# Nanobody substitutions against a Phascolarctobacterium short-chain dehydrogenase/reductase (SDR)

Target sequence: MDKFDFNGKKVLVTGASSGVGREVAILLSAMGAKVVIVARRETELQKTLSLMEGSGHSYRVLDLTDFDGIVETVKDIIAKDGEKLDYIAHCAGLAVPIPLRSMSLANISQIFSSNTYSFMALLKCVAQKRLFNDGGAVVGISSCVGVYGQAANAVYGASKGAMDAFMKSAAKELRPRKIRVNTICPCGIKTEMLANQAVKAIEGDAINELPDYLMLPDKIASIVVALLSDSMQYISGVAIDVDEAKTWED

Starting nanobody, numbered sequentially along the chain: QVQLVETGGGLVQPGGSLRLSCAASGFIVSEYVNGWARQVPGKGLEWVSYITDYDITGYQDSVKGRFTISRDNAKSTVYLQMNSLKPEDTAVYYCATGDPDAGDFFADASWGQGTQVTVSS

Computed backbone of the complex, before any changes:
Amino acid sequence: MDKFDFNGKKVLVTGASSGVGREVAILLSAMGAKVVIVARRETELQKTLSLMEGSGHSYRVLDLTDFDGIVETVKDIIAKDGEKLDYIAHCAGLAVPIPLRSMSLANISQIFSSNTYSFMALLKCVAQKRLFNDGGAVVGISSCVGVYGQAANAVYGASKGAMDAFMKSAAKELRPRKIRVNTICPCGIKTEMLANQAVKAIEGDAINELPDYLMLPDKIASIVVALLSDSMQYISGVAIDVDEAKTWED
Amino acid sequence: QVQLVETGGGLVQPGGSLRLSCAASGFIVSEYVNGWARQVPGKGLEWVSYITDYDITGYQDSVKGRFTISRDNAKSTVYLQMNSLKPEDTAVYYCATGDPDAGDFFADASWGQGTQVTVSS
């Protein structure tokens, strides 16, 4: 029996078409949760659904840059079965380099809409008692870039820093309902495809051993699930560094 | 399964132009972030350009104004038009694609096998 019990709980997972969000959805399903997964691409959501254990799961195609569309989708999720959400894992986001001289309102707006305004829309839903149960929790995936900075990632870092600041106020406002809100701030998440392509790109020897600070998506997903669980009942309003106490590097 | 094949590399004199093509299969290119990175001899992999699923483009400072990324969804192809080429543009160029929802594009991308671009007189 797992140490975390999600039986009878309804969970919304964003960014669930790949990466950390996919791994979170799989883990929650194995722990007895009823999981609703959302992302933009239906084929990838169907793949995630096929990897999940148990029954009663569903998906929605959702563009996270559409603030009002998020709110309407959450309302529809509740309306379909009459069951409120207990947890949200917000794993969606976009990072692309934007050097300072290349900033535009359009590229700033895309990053903030994906990373920051989407989280705000979700917390607007959590604040509504008809949509989200008391005693639940929300975890968002932030970034150490929002804490320490990184060249060419000022817009991305700002979007995650804003997410963290918003989270702290939301956690205080939701405390009377015993709803916990936290973020994690990982540094560099290692993927199998990056390792394989980098080996090919450098003639097969110089990059065979990726830097140790790159983190595996399934290990990050385990931290997300732990923070949602009732075992973490005293942890709320915290942006938690997930970087092994390493000095930030570019 | 995602497969990316780059073509269009070669030898060109400084000031010349090349157009790189990246033939994609297994996905709809307009639903993904698409991009290019390059491996300069003796240096690490560096990003060059990207185009998001919302047609927002980005360029490394050293290539901005000289390179143009584009794509043609009907042909499942991503392009990099490289103008005013310099010796420092000499590299193996890789096409990349990634999930717009999965976080760091260049860290989580699927990559092609690369095409050599050599700029020398």
């Amino acid at each position: 029996m797992d140490k975390f019990d999600f039986n009878g709980k309804k969970v919304l997972v964003t960014g669930a078409s790949s990466g950390v969000g996919r791994e979170v959805a799989i883990l929650l399903s194995a722990m007895g949760a009823k999981v609703v997964i959302v992302a933009r691409r239906e084929t990838e959501l169907q793949k995630t659904l096929s990897l999940m254990e148990g029954s009663g799961h569903s998906y929605r195609v959702l563009d996270l840059t559409d603030f009002d569309g998020i709110v309407e989708t959450v309302k529809d999720i509740i309306a379909k079965d009459g069951e409120k959400l207990d947890y949200i894992a917000h794993c969606a986001g976009l990072a692309v380099p934007i050097p300072l001289r290349s900033m535009s309102l359009a590229n700033i707006s895309q990053i903030f809409s994906s990373n920051t305004y989407s989280f705000m829309a979700l917390l607007k839903c959590v604040a509504q008692k008809r949509l989200f149960n008391d005693g639940g929790a929300v975890v968002g995936i932030s970034s150490c870039v929002g804490v320490y900075g990184q060249a060419a990632n000022a817009v991305y870092g700002a979007s995650k820093g804003a997410m963290d600041a918003f989270m702290k106020s939301a956690a205080k406002e939701l405390r009377p309902r015993k709803i916990r809100v936290n973020t994690i701030c990982p540094c560099g998440i290692k993927t199998e495809m990056l390792a394989n392509q980098a080996v090919k790109a450098i003639e097969g020897d110089a990059i065979n051993e990726l830097p140790d600070y790159l983190m595996l998506p399934d290990k990050i997903a385990s931290i997300v699930v732990a923070l949602l669980s009732d075992s973490m009942q005293y942890i709320s309003g915290v942006a938690i560094d997930v970087d092994e106490a390493k000095t930030w590097e570019d | 399964q995602v497969q990316l094949v780059e073509t269009g590399g070669g030898l060109v004199q400084p000031g010349g132009s090349l157009r790189l093509s990246c033939a994609a299969s297994g996905f709809i290119v307009s639903e993904y972030v698409n991009g290019w990175a390059r491996q300069v001899p003796g240096k690490g992999l560096e990003w060059v350009s990207y185009i998001t699923d919302y047609d927002i483009t980005g360029y490394q400072d050293s290539v901005k104004g000289r390179f143009t990324i584009s794509r043609d969804n009907a042909k499942s192809t991503v392009y990099l038009q490289m103008n005013s080429l310099k010796p420092e543009d000499t590299a193996v160029y890789y096409c990349a694609t990634g999930d717009p929802d999965a976080g760091d594009f260049f860290a989580d991308a699927s990559w092609g096998q690369g095409t050599q671009v050599t700029v020398s007189s």

All structures and changes in binding described here are predicted, not measured.

## CDR3 and the target's loops

A107→G + D108→L in the binder's CDR3 is likely to be detrimental to binding relative to the template (the best design so far, here the starting nanobody). A107 makes a backbone hydrogen bond to target T191, which D108 only grazes. The mutant cannot be placed reliably, so its contacts are unknown. Glycine may loosen the loop, or leucine may suit this polar spot poorly. The template stays.

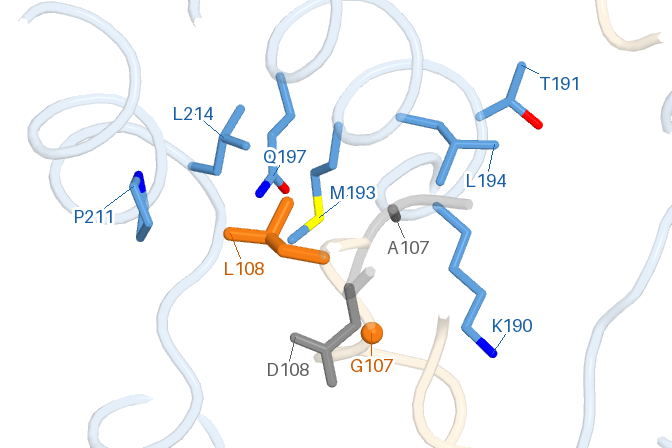
A107→G + D108→L near target T191, M193 and L194, with old side chains gray, new ones orange and target residues blue. Here and below, any dashes link polar atoms that lie close in one sampled model; the discussion ignores those that don't recur across predictions.

If you make D99→G + F106→Y in CDR3, predicted binding goes down, and the pair is dropped. Binder D99 forms a salt bridge with target R41 and a hydrogen bond with S17, while binder F106 rests on target P97. The mutant's position is uncertain. Glycine cannot supply that charge pairing, a plausible cost, although the tyrosine may also contribute.

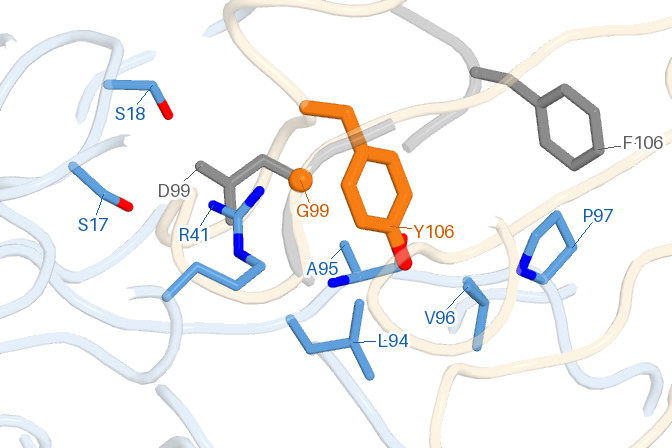
D99→G + F106→Y laid onto the earlier design's pose, with target S17, S18, R41 and P97.

## CDR2 and the flanks of CDR3

According to the prediction, Y50→N + Y54→M in CDR2 makes the binder much worse at holding the target. Y50 covers target V96 and P97 and hydrogen-bonds to the P97 backbone, while Y54 hydrogen-bonds to target D63 and T65. No dependable complex emerges. Asparagine lacks the ring's broad surface and methionine is a poor hydrogen-bond partner, so both sites probably suffer. Neither substitution is kept.

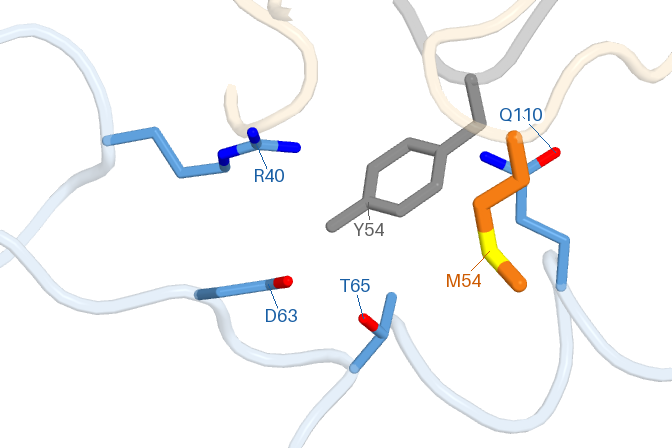
Y54→M beside target R40, D63, T65 and Q110.

The D108→N mutant should bind the target more avidly than the template, and it becomes the new template. The CDR3 aspartate only brushes target T191, and the asparagine has no lasting target contact, so contacts do not explain the gain. Removing a negative charge while keeping a small polar side chain may suit the loop or its surroundings.

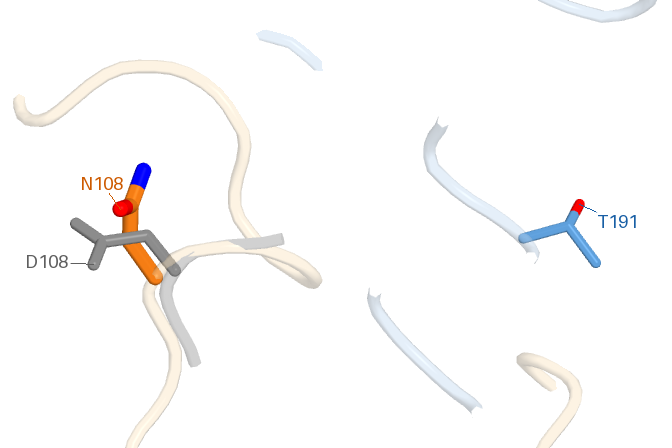
D108→N near target T191.

Summary for D53→R + Y54→D + F105→E: a large predicted setback, and the template stands. In CDR2, D53 forms a salt bridge with target R40, and Y54 hydrogen-bonds to target D63 and T65. In CDR3, F105 pairs its backbone with that of target A95. The mutant has no trustworthy placement. Charge repulsion is a reasonable guess, since the template's geometry would put the new arginine by R40 and the new aspartate by D63.

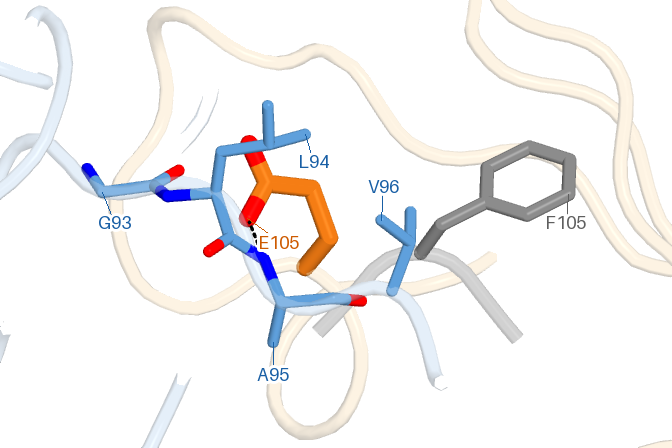
F105→E beside target G93, L94, A95 and V96.

With Y54→H + D104→E, binding rises sharply, per the model, and both substitutions enter the template. In CDR2, histidine keeps the tyrosine's hydrogen bonds to target D63 and T65 and adds one to Q110. A compact ring that can donate and accept seems well suited to this polar patch. In CDR3, E104 still touches target A95 but gives up the aspartate's contact with K190. Binder D101 also gains contact with target A92, while binder F106 leaves target L194. The two substitutions share the credit.

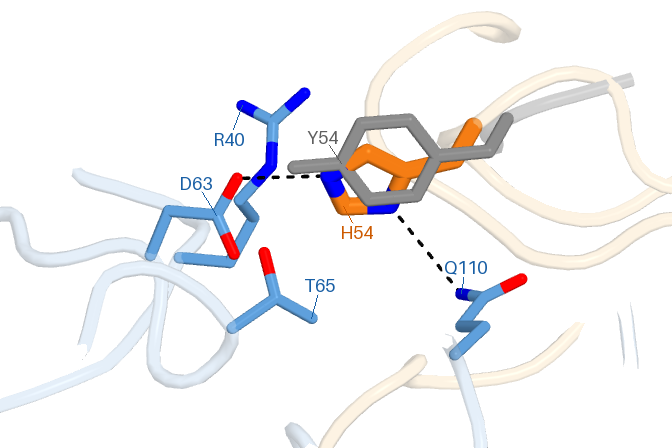
Y54→H among target R40, D63, T65 and Q110.

## CDR1, the CDR3 turn and their neighbors

S30→N + S110→V is likely to be neutral for binding relative to the template and is not carried forward. Position 30 in CDR1 only skims target R40 with either side chain. Binder position 110, at the end of CDR3, makes no persistent target contact as serine or valine. Both appear too peripheral for these changes to matter.

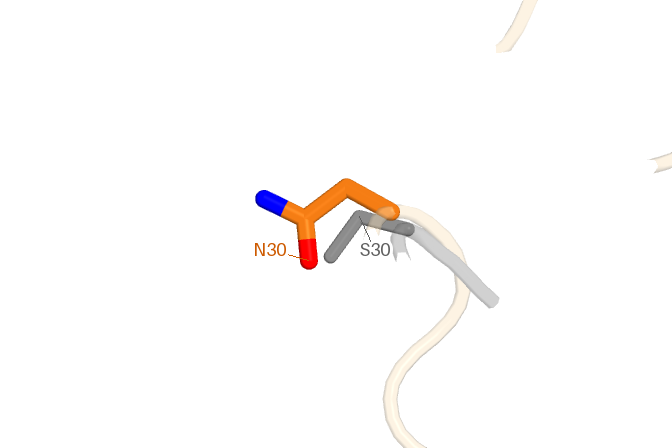
S30→N, with no target residue close enough to be drawn.

If you make I56→N + D101→I, expected binding falls steeply, so the template is unchanged. I56 in CDR2 lies against target A106, N107 and Q110. D101 in CDR3 hydrogen-bonds to the backbone of target R40, touches A92 and pairs backbones with G93. The model cannot settle where the mutant sits. Each substitution inverts the local chemistry: a hydrophobic contact turns polar, and a hydrogen-bonding side chain turns greasy and branched. Either could be responsible.

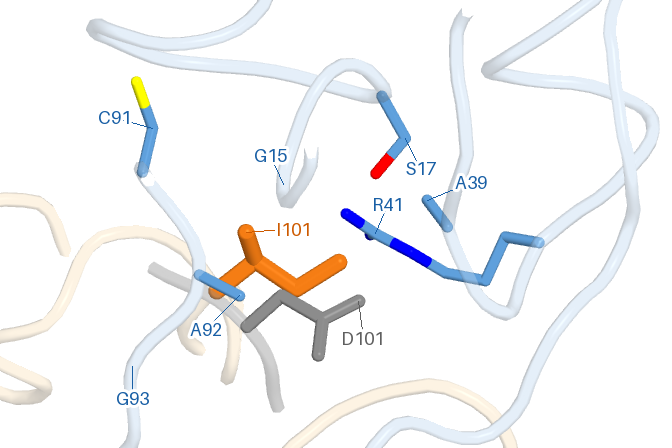
D101→I near target G15, S17, A39, R41, A92 and G93.

According to the prediction, E31→T + A102→G + S110→E makes the binder better at holding the target, and all three join the template. In CDR1, T31 settles against target R40, where the glutamate only grazed R40 and R41. In CDR3, G102 retains the alanine's backbone hydrogen bond to target G93, and E110 remains without a stable target contact. The closer fit at R40 or an easier turn through glycine could help, but no substitution is tested alone.

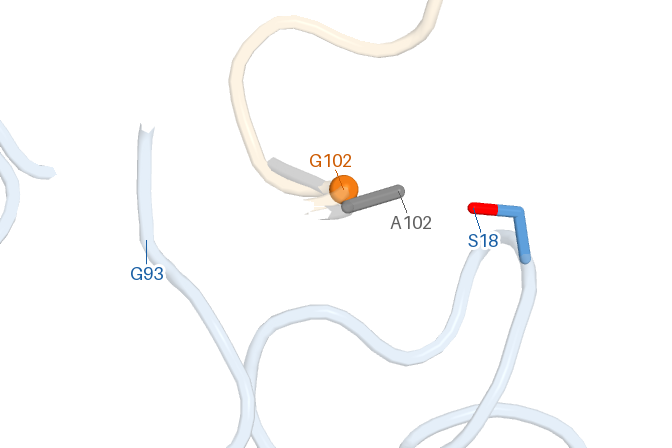
A102→G beside target S18 and G93.

The D101→N + F106→P mutant should bind far less avidly than the template and is set aside. In CDR3, N101 preserves the aspartate's contacts with target R40, A92 and G93. P106, however, loses the phenylalanine's hold on target P97 and M193 and only brushes L194, and the binder shifts. This points toward the proline, which removes an aromatic ring and constrains the backbone, though the lost charge at 101 may matter too.

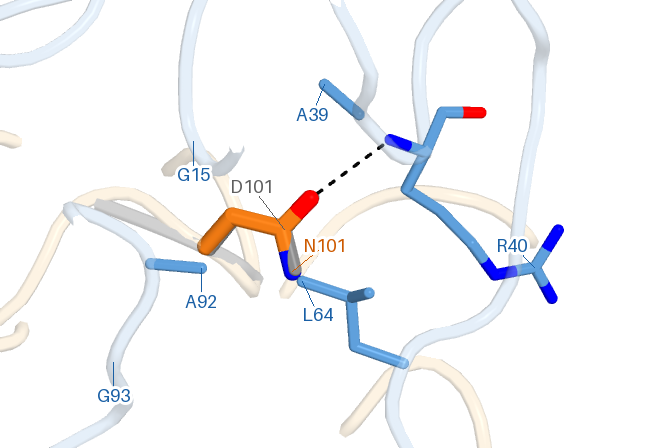
D101→N among target G15, A39, R40, L64, A92 and G93.

## The aromatic residues around target P97

Summary for Y50→M: a major predicted setback, so tyrosine stays in CDR2. Methionine still reaches target V96 and P97 but cannot reproduce the hydrogen bond to the P97 backbone. The binder moves, and its framework K64 loses a hydrogen bond to target S102. Hydrophobic contact alone appears insufficient here, and the tyrosine's rigid ring and hydroxyl probably help fix the binder's orientation.

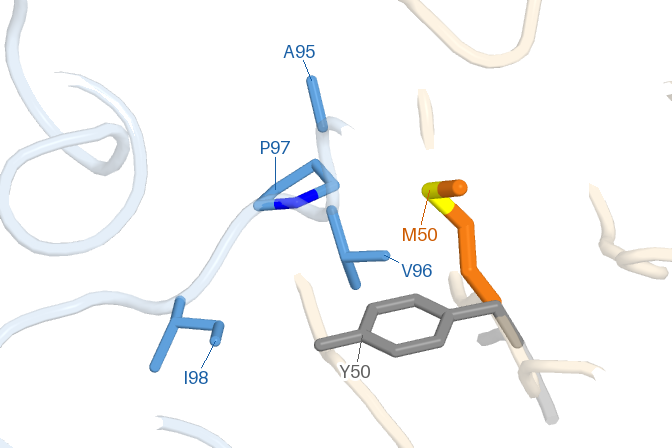
Y50→M against target A95, V96, P97 and I98.

With F106→W in CDR3, binding holds steady, per the model, and the template keeps phenylalanine. Tryptophan maintains the contact with target P97 but loses the one with M193. Aromatic rings stack well on proline, and this site seems to accept a larger ring without rewarding it.

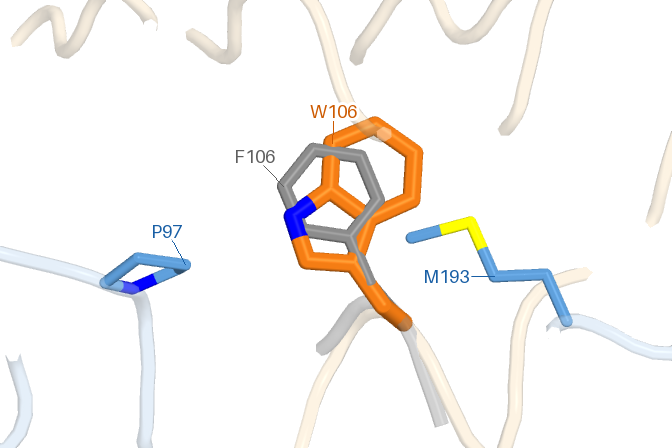
F106→W near target P97 and M193.

## Around target R40 and R41

T52→I + D53→F in CDR2 is likely to be strongly detrimental to binding relative to the template, which stays. Both original residues hydrogen-bond to target Q110, and D53 also forms a salt bridge with R40, despite lying near the like-charged D63. In their place, I52 touches target L94, and F53 lies against R40, T65 and L94. Binder V33 also reaches L94, but binder T31 leaves target R40 and binder H54 leaves target T65. The new nonpolar contacts apparently cannot repay the lost polar network.

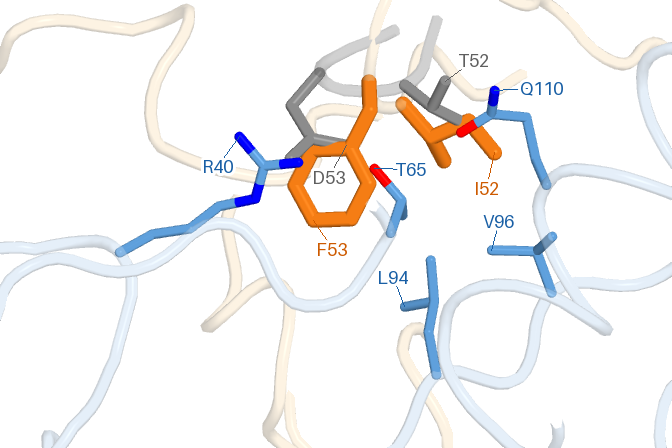
T52→I + D53→F among target R40, T65, L94, V96 and Q110.

If you make P100→Y + A107→T in CDR3, modelled binding drops sharply, and neither is retained. P100 sits against target R40 and R41, whereas tyrosine reaches for G93, L94 and S114. T107 loses the backbone hydrogen bond that alanine makes with target E192 in this template. The binder shifts: its W111 gains target I207, but its D101 leaves target A92 and its G103 loses the backbone bonds to target G93 and A95. Added bulk at either position may push the loop out of register.

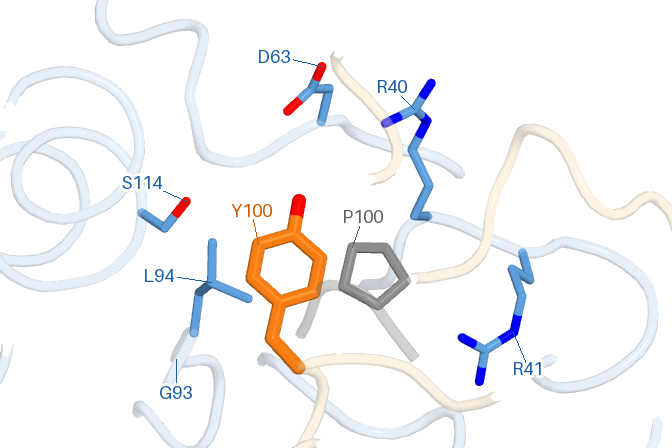
P100→Y near target R40, R41, G93, L94 and S114.

According to the prediction, Y50→V + P100→H + G103→I makes the binder far worse at holding the target, so the template stands. These positions provide CDR2's hydrogen bond to target P97, CDR3's contact with target R40 and R41, and its backbone pairing with target G93 and A95. No reliable arrangement is found for the mutant. Valine lacks the tyrosine hydroxyl, as methionine does, and the larger residues may crowd the CDR3 turn.

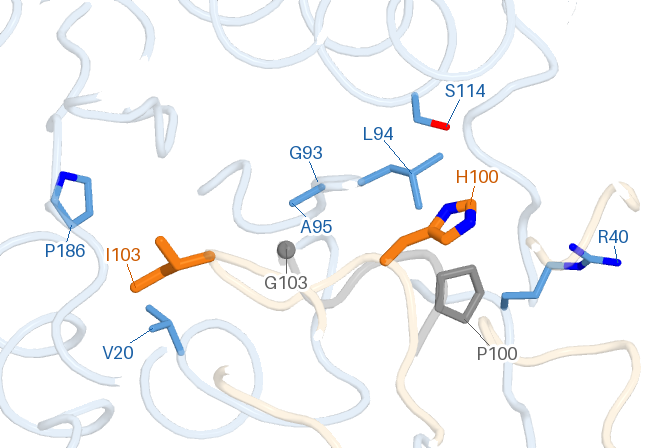
P100→H + G103→I near target R40, G93, L94, A95 and S114.

The D99→W mutant should bind much less avidly than the template and is not adopted. The CDR3 aspartate hydrogen-bonds to target S17 and S18 and forms a salt bridge with R41. Tryptophan only leans on R41, and the binder is displaced. Together with the earlier glycine mutant, this suggests that the site needs the carboxylate itself.

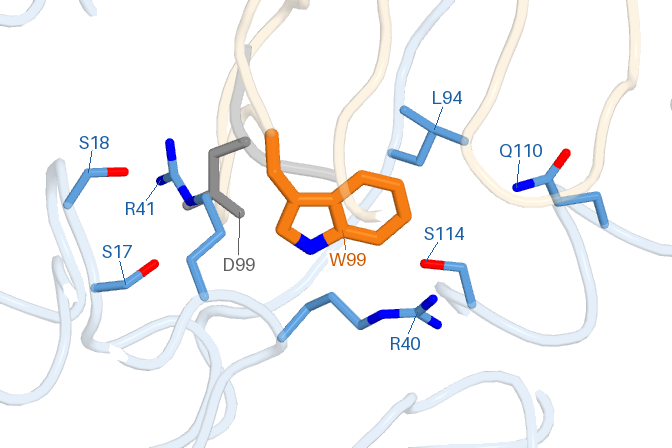
D99→W near target S17, S18, R40 and R41.

## The interface as a whole

The best design carries E31→T + Y54→H + A102→G + D104→E + D108→N + S110→E. It is predicted to bind far better than the starting nanobody, with a confidently modelled interface.

Final sequence: QVQLVETGGGLVQPGGSLRLSCAASGFIVSTYVNGWARQVPGKGLEWVSYITDHDITGYQDSVKGRFTISRDNAKSTVYLQMNSLKPEDTAVYYCATGDPDGGEFFANAEWGQGTQVTVSS

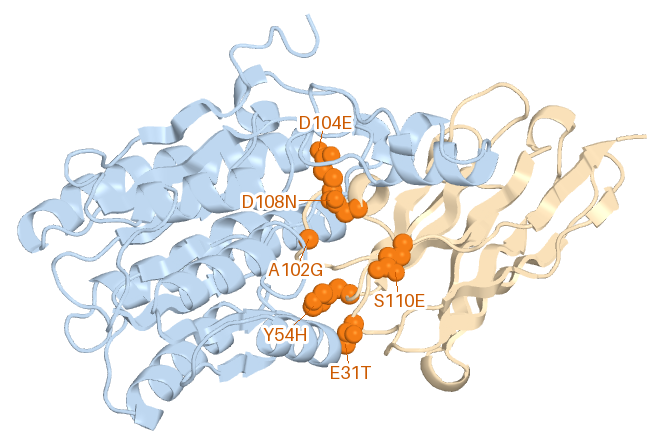
The whole final complex, with the target pale blue, the binder pale orange and side chains that differ from the start as orange spheres.

The predictions favor a binder that meets the target's arginines with acids: D99 for target R41 and the neighboring serines, and D53 for target R40. They favor polar partners for target D63, T65 and Q110, with threonine at binder position 52 and histidine at 54. In CDR3, they favor a compact turn of P100, D101, G102 and G103 that pairs its backbone with target G93 and A95. Over target P97, they favor tyrosine at binder position 50 and phenylalanine or tryptophan at 106, with hydrophobic I56 against the nearby target helix.

Predicted gains come from modest changes around these anchors, including neutral asparagine at binder position 108. The predictions argue against trading salt bridges or hydrogen bonds for hydrophobic bulk, placing like charges together, and crowding the CDR3 turn. The evidence is firmest for binder Y50, D99, F106 and N108, where single substitutions isolate the effect.